Engineer: The target is a CoA-binding protein: MEQNESKTDVSSEEIEDILENYKTVAVVGLSPKEDSPSYKVASYLQSKGFRVIPISPLGQDILVEKVYPRLLEVPFEIDIVDIFRKPEAVLEIVKEAIEKRAKVVWMQEGVINNEAAELARKAGIRVVMDRCIKKDHQKLFG

The starting design is an 83-residue minibinder: QDEKVPAAKAATLLARELAEELQEEANLSEQEMDKYYVKFQQEIAKAFKKEAGDSDVISKKELEKYAKIFEKEREKMAKEAQQ

Co-folded model of the target and the binder:
Amino acid sequence: MEQNESKTDVSSEEIEDILENYKTVAVVGLSPKEDSPSYKVASYLQSKGFRVIPISPLGQDILVEKVYPRLLEVPFEIDIVDIFRKPEAVLEIVKEAIEKRAKVVWMQEGVINNEAAELARKAGIRVVMDRCIKKDHQKLFG
Amino acid sequence: QDEKVPAAKAATLLARELAEELQEEANLSEQEMDKYYVKFQQEIAKAFKKEAGDSDVISKKELEKYAKIFEKEREKMAKEAQQ
Repeated sequence: MEQNESKTDVSSEEIEDILENYKTVAVVGLSPKEDSPSYKVASYLQSKGFRVIPISPLGQDILVEKVYPRLLEVPFEIDIVDIFRKPEAVLEIVKEAIEKRAKVVWMQEGVINNEAAELARKAGIRVVMDRCIKKDHQKLFG
Repeated sequence: QDEKVPAAKAATLLARELAEELQEEANLSEQEMDKYYVKFQQEIAKAFKKEAGDSDVISKKELEKYAKIFEKEREKMAKEAQQ
């Protein structure tokens, strides 16, 4: 049994449950540049049957999906909020995720905000922090 | 020359078109439309993955073939949604 998984990380079984059961993913900070980490991750998820909802101040479609400037403007339920933003920006994104009643907040590699994670958990939202959703999906389903 | 496109993008484009057409025809809410969009996305992505194999691309001919197949599915769903 992995002892490090008992600290702040979710177990492999919980990650598997998330990725099996939730398919509408808002990608916050999605770049239209094909060589960016956010674009590569979003493209991968799309290829695996996830509906990717780009959240970005840019108004042009990304990966053939309409771009929304904020989570709160998405007119349907979001399952996973996948965050590619600086740690300082995460708290405001999580507040919107709570109001949107998202099921999961997923902070990508290098995105760490313990205050935001605590706030999300108190609201009943599952938190994955400092992990790549693509790498986790590839490991479990790939 | 056979023109090819990325399978995942083509699948998403087709799923979006079908879901938007269904929404308009059957007066679906945005939440209802998203559920059909996800369903189309999964079905079409699976079909295109099977067709493309390891190449991750499909031809425009293949896209047109599957578009006709999934158009019939959309039409059936529209009838059921209007009952």

Where do they meet?

Analyst: Binder helix 1 lies against target Gln46, Ser47, Asp61 and Val64. Helix 2 crosses the target's strand residues Thr24 and Arg51 and the surrounding loops. All structures and binding effects here are computed estimates, not measured results.

Engineer: Binder Leu13 grazes target Val64, while binder Arg16 salt-bridges target Asp61 and hydrogen-bonds to Val64's backbone. Do Leu13→Phe and Arg16→Asn leave binding unchanged?

Analyst: No, predicted binding falls sharply, and no reliable pose emerges. Losing arginine's bonds is a plausible cause, but the bulkier phenylalanine could contribute.

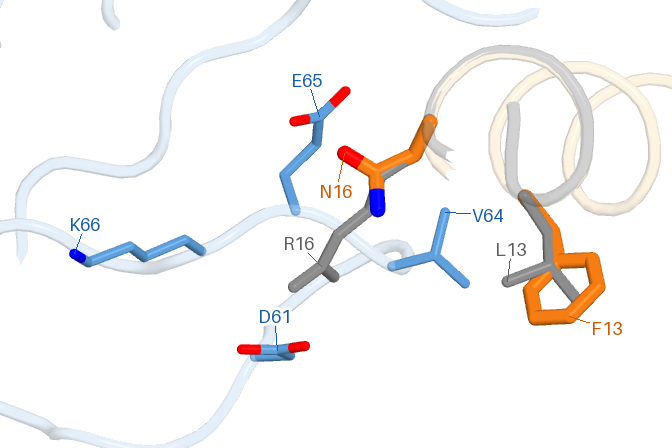
Arg16→Asn and Leu13→Phe overlaid on the earlier pose, with old side chains gray, new ones orange, and target Asp61, Val64 and Glu65 blue. In every panel, a dashed line is a polar contact in that particular model; some don't hold up in repeat predictions, and the text doesn't count them.

Engineer: Binder Gln31 hydrogen-bonds to target Glu77's backbone; binder Tyr37 rests against target Arg51 and hydrogen-bonds to Glu65. Should Gln31→Asn and Tyr37→Asp go into affinity maturation?

Analyst: No; they are predicted to undermine binding badly. The complex becomes uncertain, perhaps because the shorter side chains cannot reach their partners.

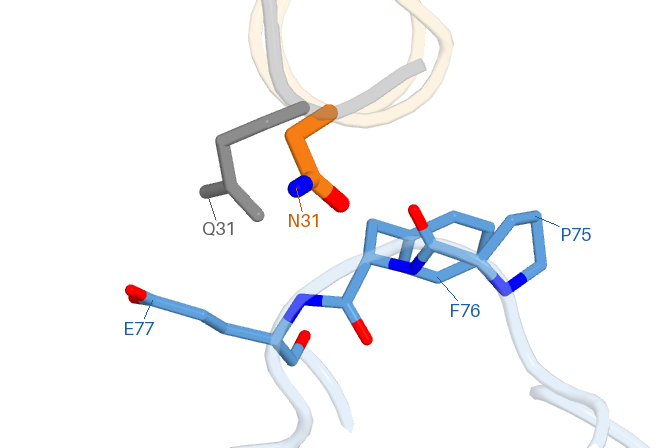
Gln31→Asn overlaid on the earlier pose, near target Pro75, Phe76 and Glu77.

Engineer: Binder Asp34 hydrogen-bonds to target Thr24, salt-bridges Arg51 and touches Phe76. Should I expect Asp34→Ile to boost binding?

Analyst: No, expect a steep decline, with no dependable placement. Isoleucine's side chain cannot hydrogen-bond, which probably leaves those polar partners unsatisfied.

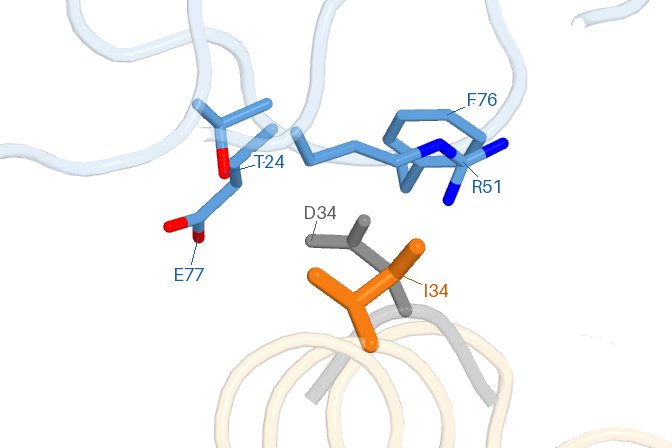
Asp34→Ile beside target Thr24, Arg51 and Phe76.

Engineer: Binder Glu30 touches target Pro75, and binder Gln42 touches target Lys23 and Gly49. Do Glu30→Met and Gln42→Met leave binding unchanged?

Analyst: Yes, predicted binding is about the same, so neither is kept. The methionines retain those contacts, suggesting that polarity matters little there.

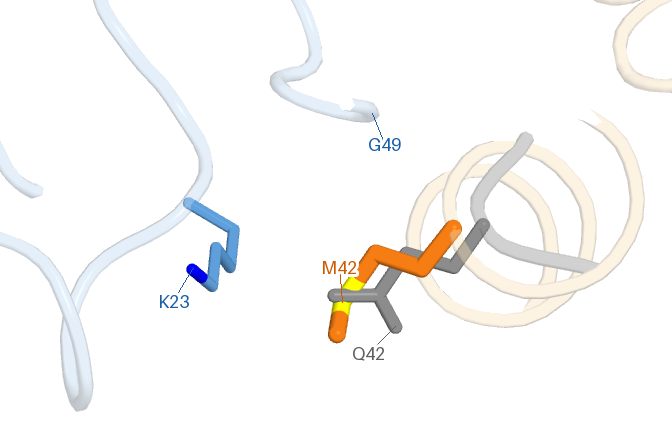
Gln42→Met beside target Lys23 and Gly49.

Engineer: Should Gln31→His, at the contact with target Glu77's backbone, go into maturation?

Analyst: No; modelled binding is far weaker, and the pose is unresolved. A rigid ring may be unable to place its hydrogen-bond donor where glutamine does.

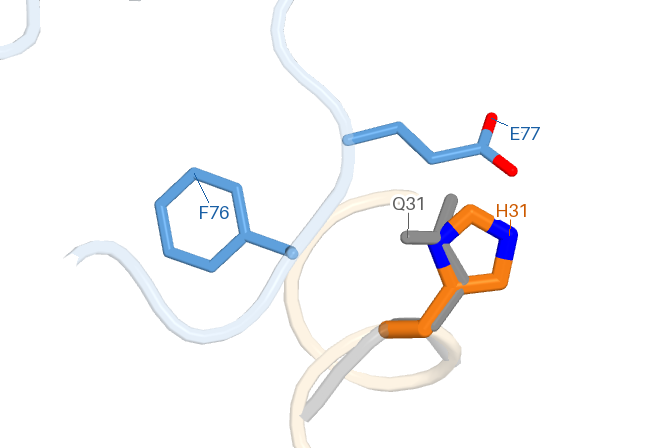
Gln31→His overlaid on the earlier pose, near target Phe76 and Glu77.

Engineer: Asp34→Asn removes the charge paired with target Arg51. Should I expect a boost?

Analyst: Yes, a large one is predicted, and this becomes the working design. Asparagine hydrogen-bonds to target Thr24 and Arg51 and still touches Phe76. It may preserve the polar fit while avoiding the cost of burying a charge.

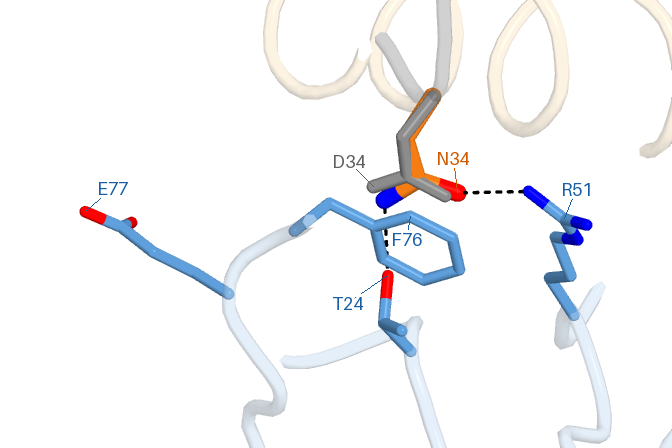
Asp34→Asn beside target Thr24, Arg51 and Phe76.

Engineer: Binder Thr12 sits against target Gln46 and Val64. Does Thr12→Arg leave binding unchanged?

Analyst: No, predicted binding goes down. Arginine hydrogen-bonds to target Gln46 and reaches Leu63, but binder Ala8 leaves target Ser47, and binder Gln41 swaps a backbone bond from target Gln46 to Arg51. The extra bulk may shift its neighbours.

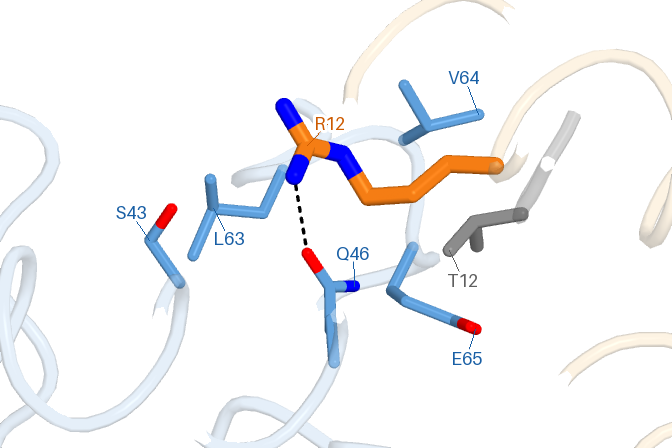
Thr12→Arg beside target Gln46, Leu63 and Val64.

Engineer: Binder Asn34 bonds to target Thr24 and Arg51, and binder Gln41 to the backbones of target Gln46 and Phe50. Should Asn34→Tyr and Gln41→Val go into maturation?

Analyst: No; predicted binding suffers greatly, with no convincing complex. Tyrosine may be too large, valine too short, or both.

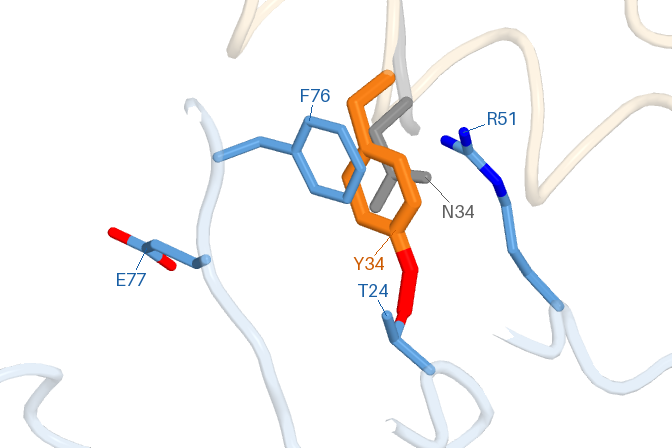
Asn34→Tyr beside target Thr24, Arg51 and Phe76.

Engineer: Arg16→Tyr replaces the salt-bridge partner of target Asp61, and Gln41→Glu alters the group bonded to those same backbones. Should I expect a boost?

Analyst: No, expect a large decline and no trustworthy pose. Tyrosine lacks the positive charge, and glutamate cannot donate hydrogen bonds to backbone carbonyls; either could be responsible.

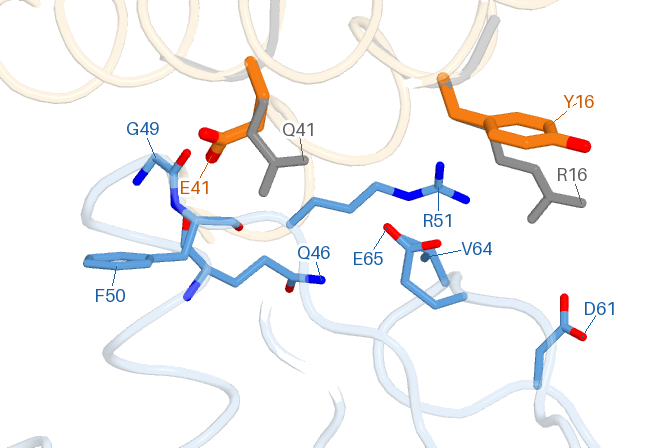
Arg16→Tyr and Gln41→Glu overlaid on the earlier pose, near target Gln46, Phe50 and Asp61.

Engineer: Does Tyr37→Val, replacing the ring that meets target Arg51 and Glu65, leave binding unchanged?

Analyst: No, computed binding drops steeply, and the binder has no clear placement. This single edit suggests that tyrosine's reach, flat ring or hydroxyl is important.

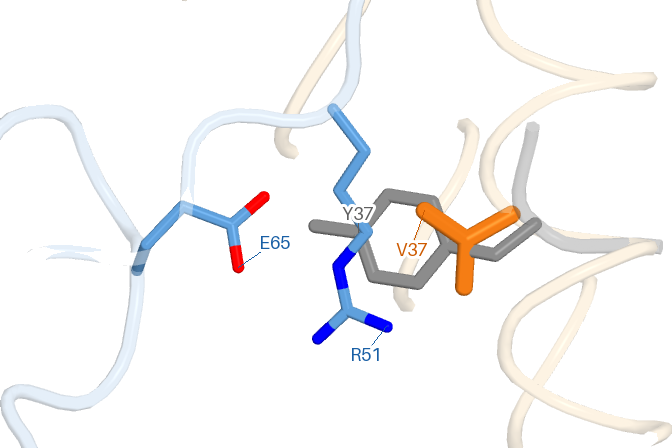
Tyr37→Val overlaid on the earlier pose, near target Arg51 and Glu65.

Engineer: Binder Ala11 and Glu25, on helix 1, make no steady target contact. Should Ala11→Gln and Glu25→Arg go into maturation?

Analyst: Yes; they are predicted to boost binding, and both join the working design. Gln11 hydrogen-bonds to target Ser47's backbone, while binder Ala8, Lys9 and Ala45 gain contacts with target Ser43, Leu63 and Lys48, respectively. Arg25 finds no steady partner, so Gln11 is the likelier contributor, though neither is tested alone.

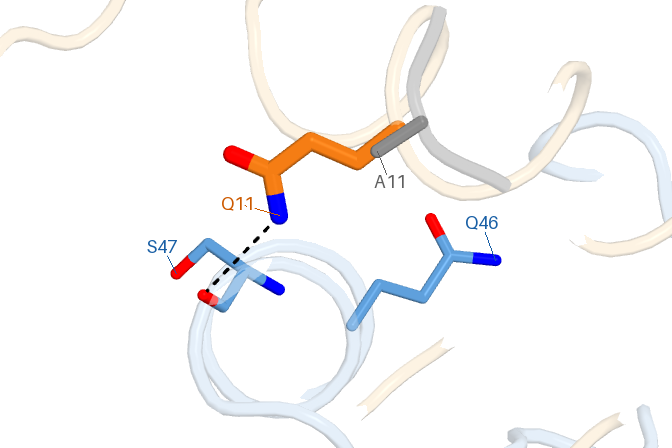
Ala11→Gln beside target Gln46 and Ser47.

Engineer: Binder Gln42 meets target Lys23 and Gly49, and binder Lys49 brushes target Phe141. Should I expect a boost from Gln42→Val and Lys49→His?

Analyst: No, expect essentially no change; the working design stays. Val42 keeps both contacts and His49 has no steady one, so position 42 again looks tolerant.

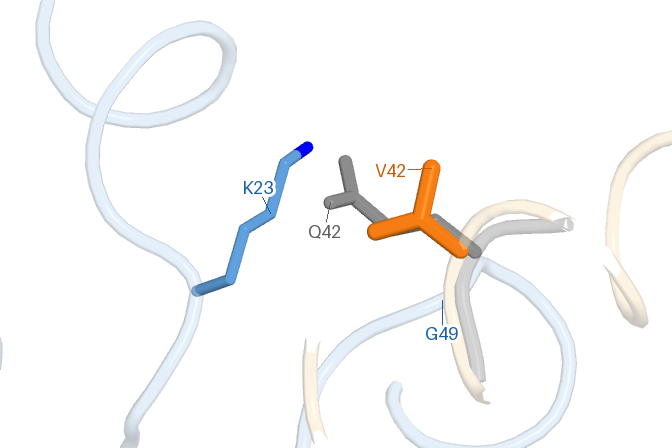
Gln42→Val beside target Lys23 and Gly49.

Engineer: Binder Tyr37 meets target Arg51 and Glu65, and Asp54, in a binder loop, salt-bridges target Lys48. Do Tyr37→Glu and Asp54→Glu leave binding unchanged?

Analyst: No, predicted binding is much weaker. Glu37 salt-bridges target Arg51 but sits close to negatively charged Glu65, while Glu54 loses the bridge to Lys48. Repulsion, the missing ring and the lost bridge could all contribute.

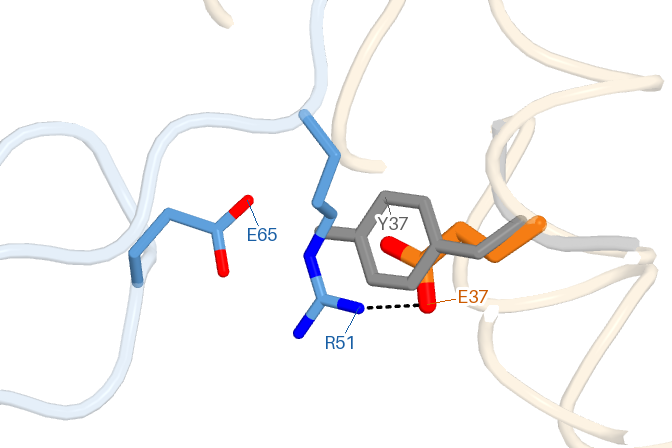
Tyr37→Glu beside target Arg51 and Glu65.

Engineer: Thr12→Glu changes the contact with target Gln46 and Val64, and Tyr37→Asp the one with Arg51 and Glu65. Should they go into maturation?

Analyst: No; expect a severe loss of binding, with no settled pose. That fits the other Tyr37 replacements, although Glu12's share is unknown.

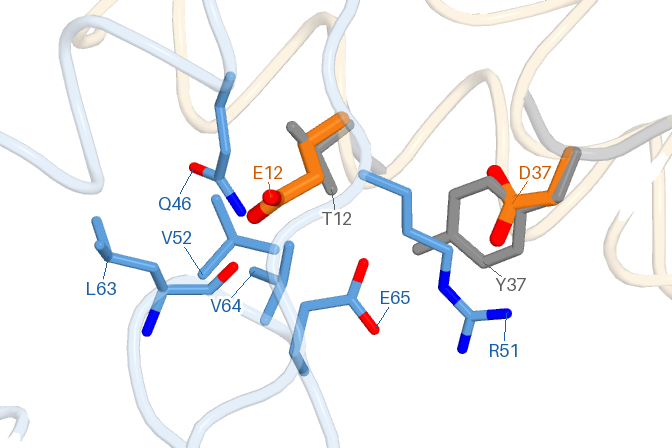
Thr12→Glu and Tyr37→Asp overlaid on the earlier pose, near target Gln46, Arg51, Val64 and Glu65.

Engineer: Binder Glu30 touches target Pro75, and binder Val38 touches target Lys23. Should I expect Glu30→Asp and Val38→Leu to boost binding?

Analyst: No, expect a decline. Asp30 keeps its contact and Leu38 adds target Phe50 and Arg51, but binder Ala8 loses target Ser43 and binder Gln11 loses its backbone bond. Leucine may nudge the binder out of position.

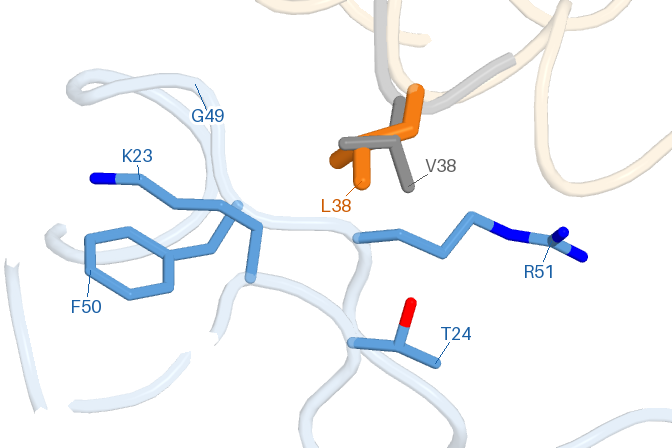
Val38→Leu beside target Lys23, Phe50 and Arg51.

Engineer: Binder Arg16 holds target Asp61 and Val64, and binder Ala45 touches target Lys48. Do Arg16→Ser and Ala45→Gly leave binding unchanged?

Analyst: No, modelled binding falls a long way. Neither new residue makes steady contact, and helix 1 loses its hold on target Ser43 and Leu63. Serine probably cannot reach across, and glycine may also loosen helix 2.

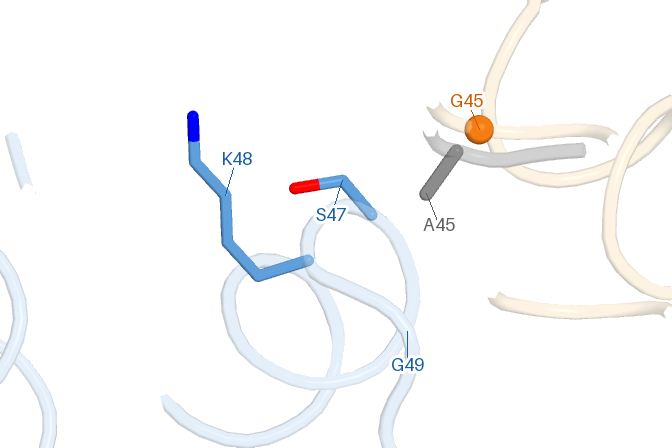
Ala45→Gly beside target Ser47, Lys48 and Gly49.

Engineer: Binder Gln41 bonds to the backbones of target Gln46 and Phe50; Arg74, on binder helix 3, has no steady target contact. Should Gln41→Met and Arg74→Met go into maturation?

Analyst: Yes; predicted binding improves, and both enter the working design. Met41 lies against target Gln46 and Gly49, and binder Gln42 gains a hydrogen bond to that glycine's backbone. Flexible nonpolar packing may outweigh the lost bonds. Met74 stays off the interface, but an indirect effect remains possible.

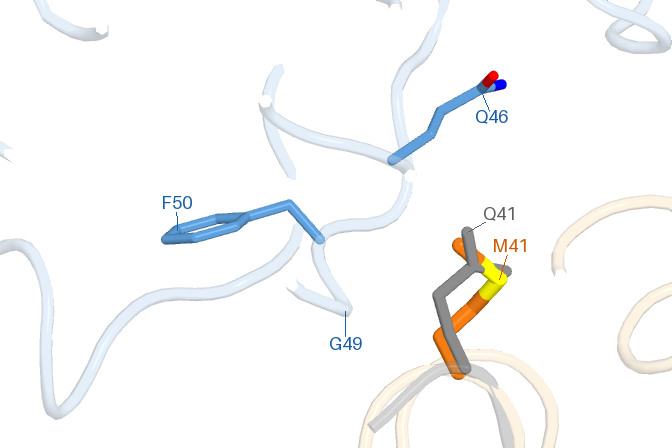
Gln41→Met beside target Gln46, Gly49 and Phe50.

Engineer: Should I expect a boost from Met41→Ile, at that contact with target Gln46 and Gly49?

Analyst: No, expect a decline. Isoleucine touches target Gly49, Phe50 and Arg51 but misses Gln46. Binder Gln42 loses its backbone bond, and binder Ala45 and Asp54 lose target Lys48. The shorter, branched shape probably seats the helix differently.

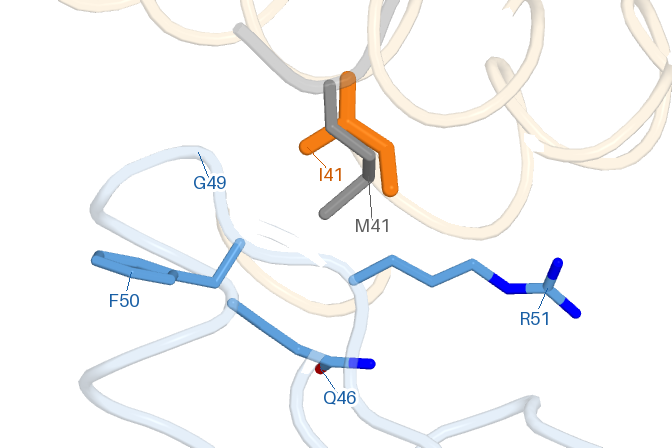
Met41→Ile beside target Gln46, Gly49, Phe50 and Arg51.

Engineer: Which design is best overall?

Analyst: The one carrying Ala11→Gln, Glu25→Arg, Asp34→Asn, Gln41→Met and Arg74→Met, predicted to bind far better than the start: QDEKVPAAKAQTLLARELAEELQERANLSEQEMNKYYVKFMQEIAKAFKKEAGDSDVISKKELEKYAKIFEKEMEKMAKEAQQ

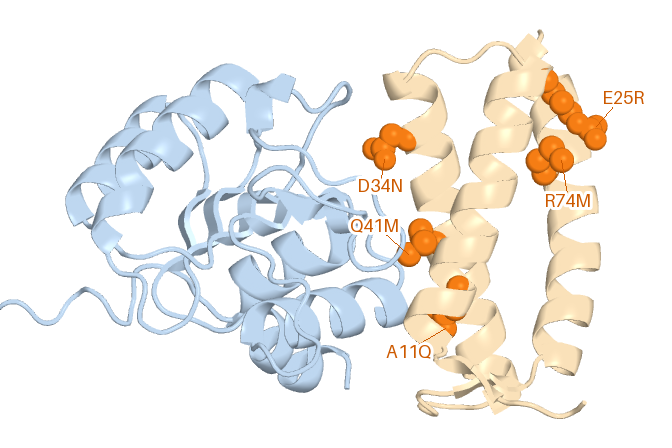
The final complex, with the target pale blue, the binder pale orange and changed side chains as orange spheres.

Engineer: What does this target want from a binder?

Analyst: The predictions favor a closely fitted polar patch on binder helix 2: Gln31 reaching target Glu77's backbone, neutral Asn34 bonding to target Thr24 and Arg51, and aromatic Tyr37 spanning target Arg51 and Glu65. At binder position 41, they prefer flexible methionine to branched isoleucine.

On helix 1, they favor compact Thr12, positively charged Arg16 facing target Asp61, and Gln11 reaching target Ser47's backbone, though the last two rest on paired edits. Binder position 42 appears forgiving.

They argue against isoleucine or a negative charge at binder position 34, short or acidic residues at 37, arginine at 12, and possibly extra bulk at 38. Added contacts at one position can come with weaker predicted binding when others are lost across the interface.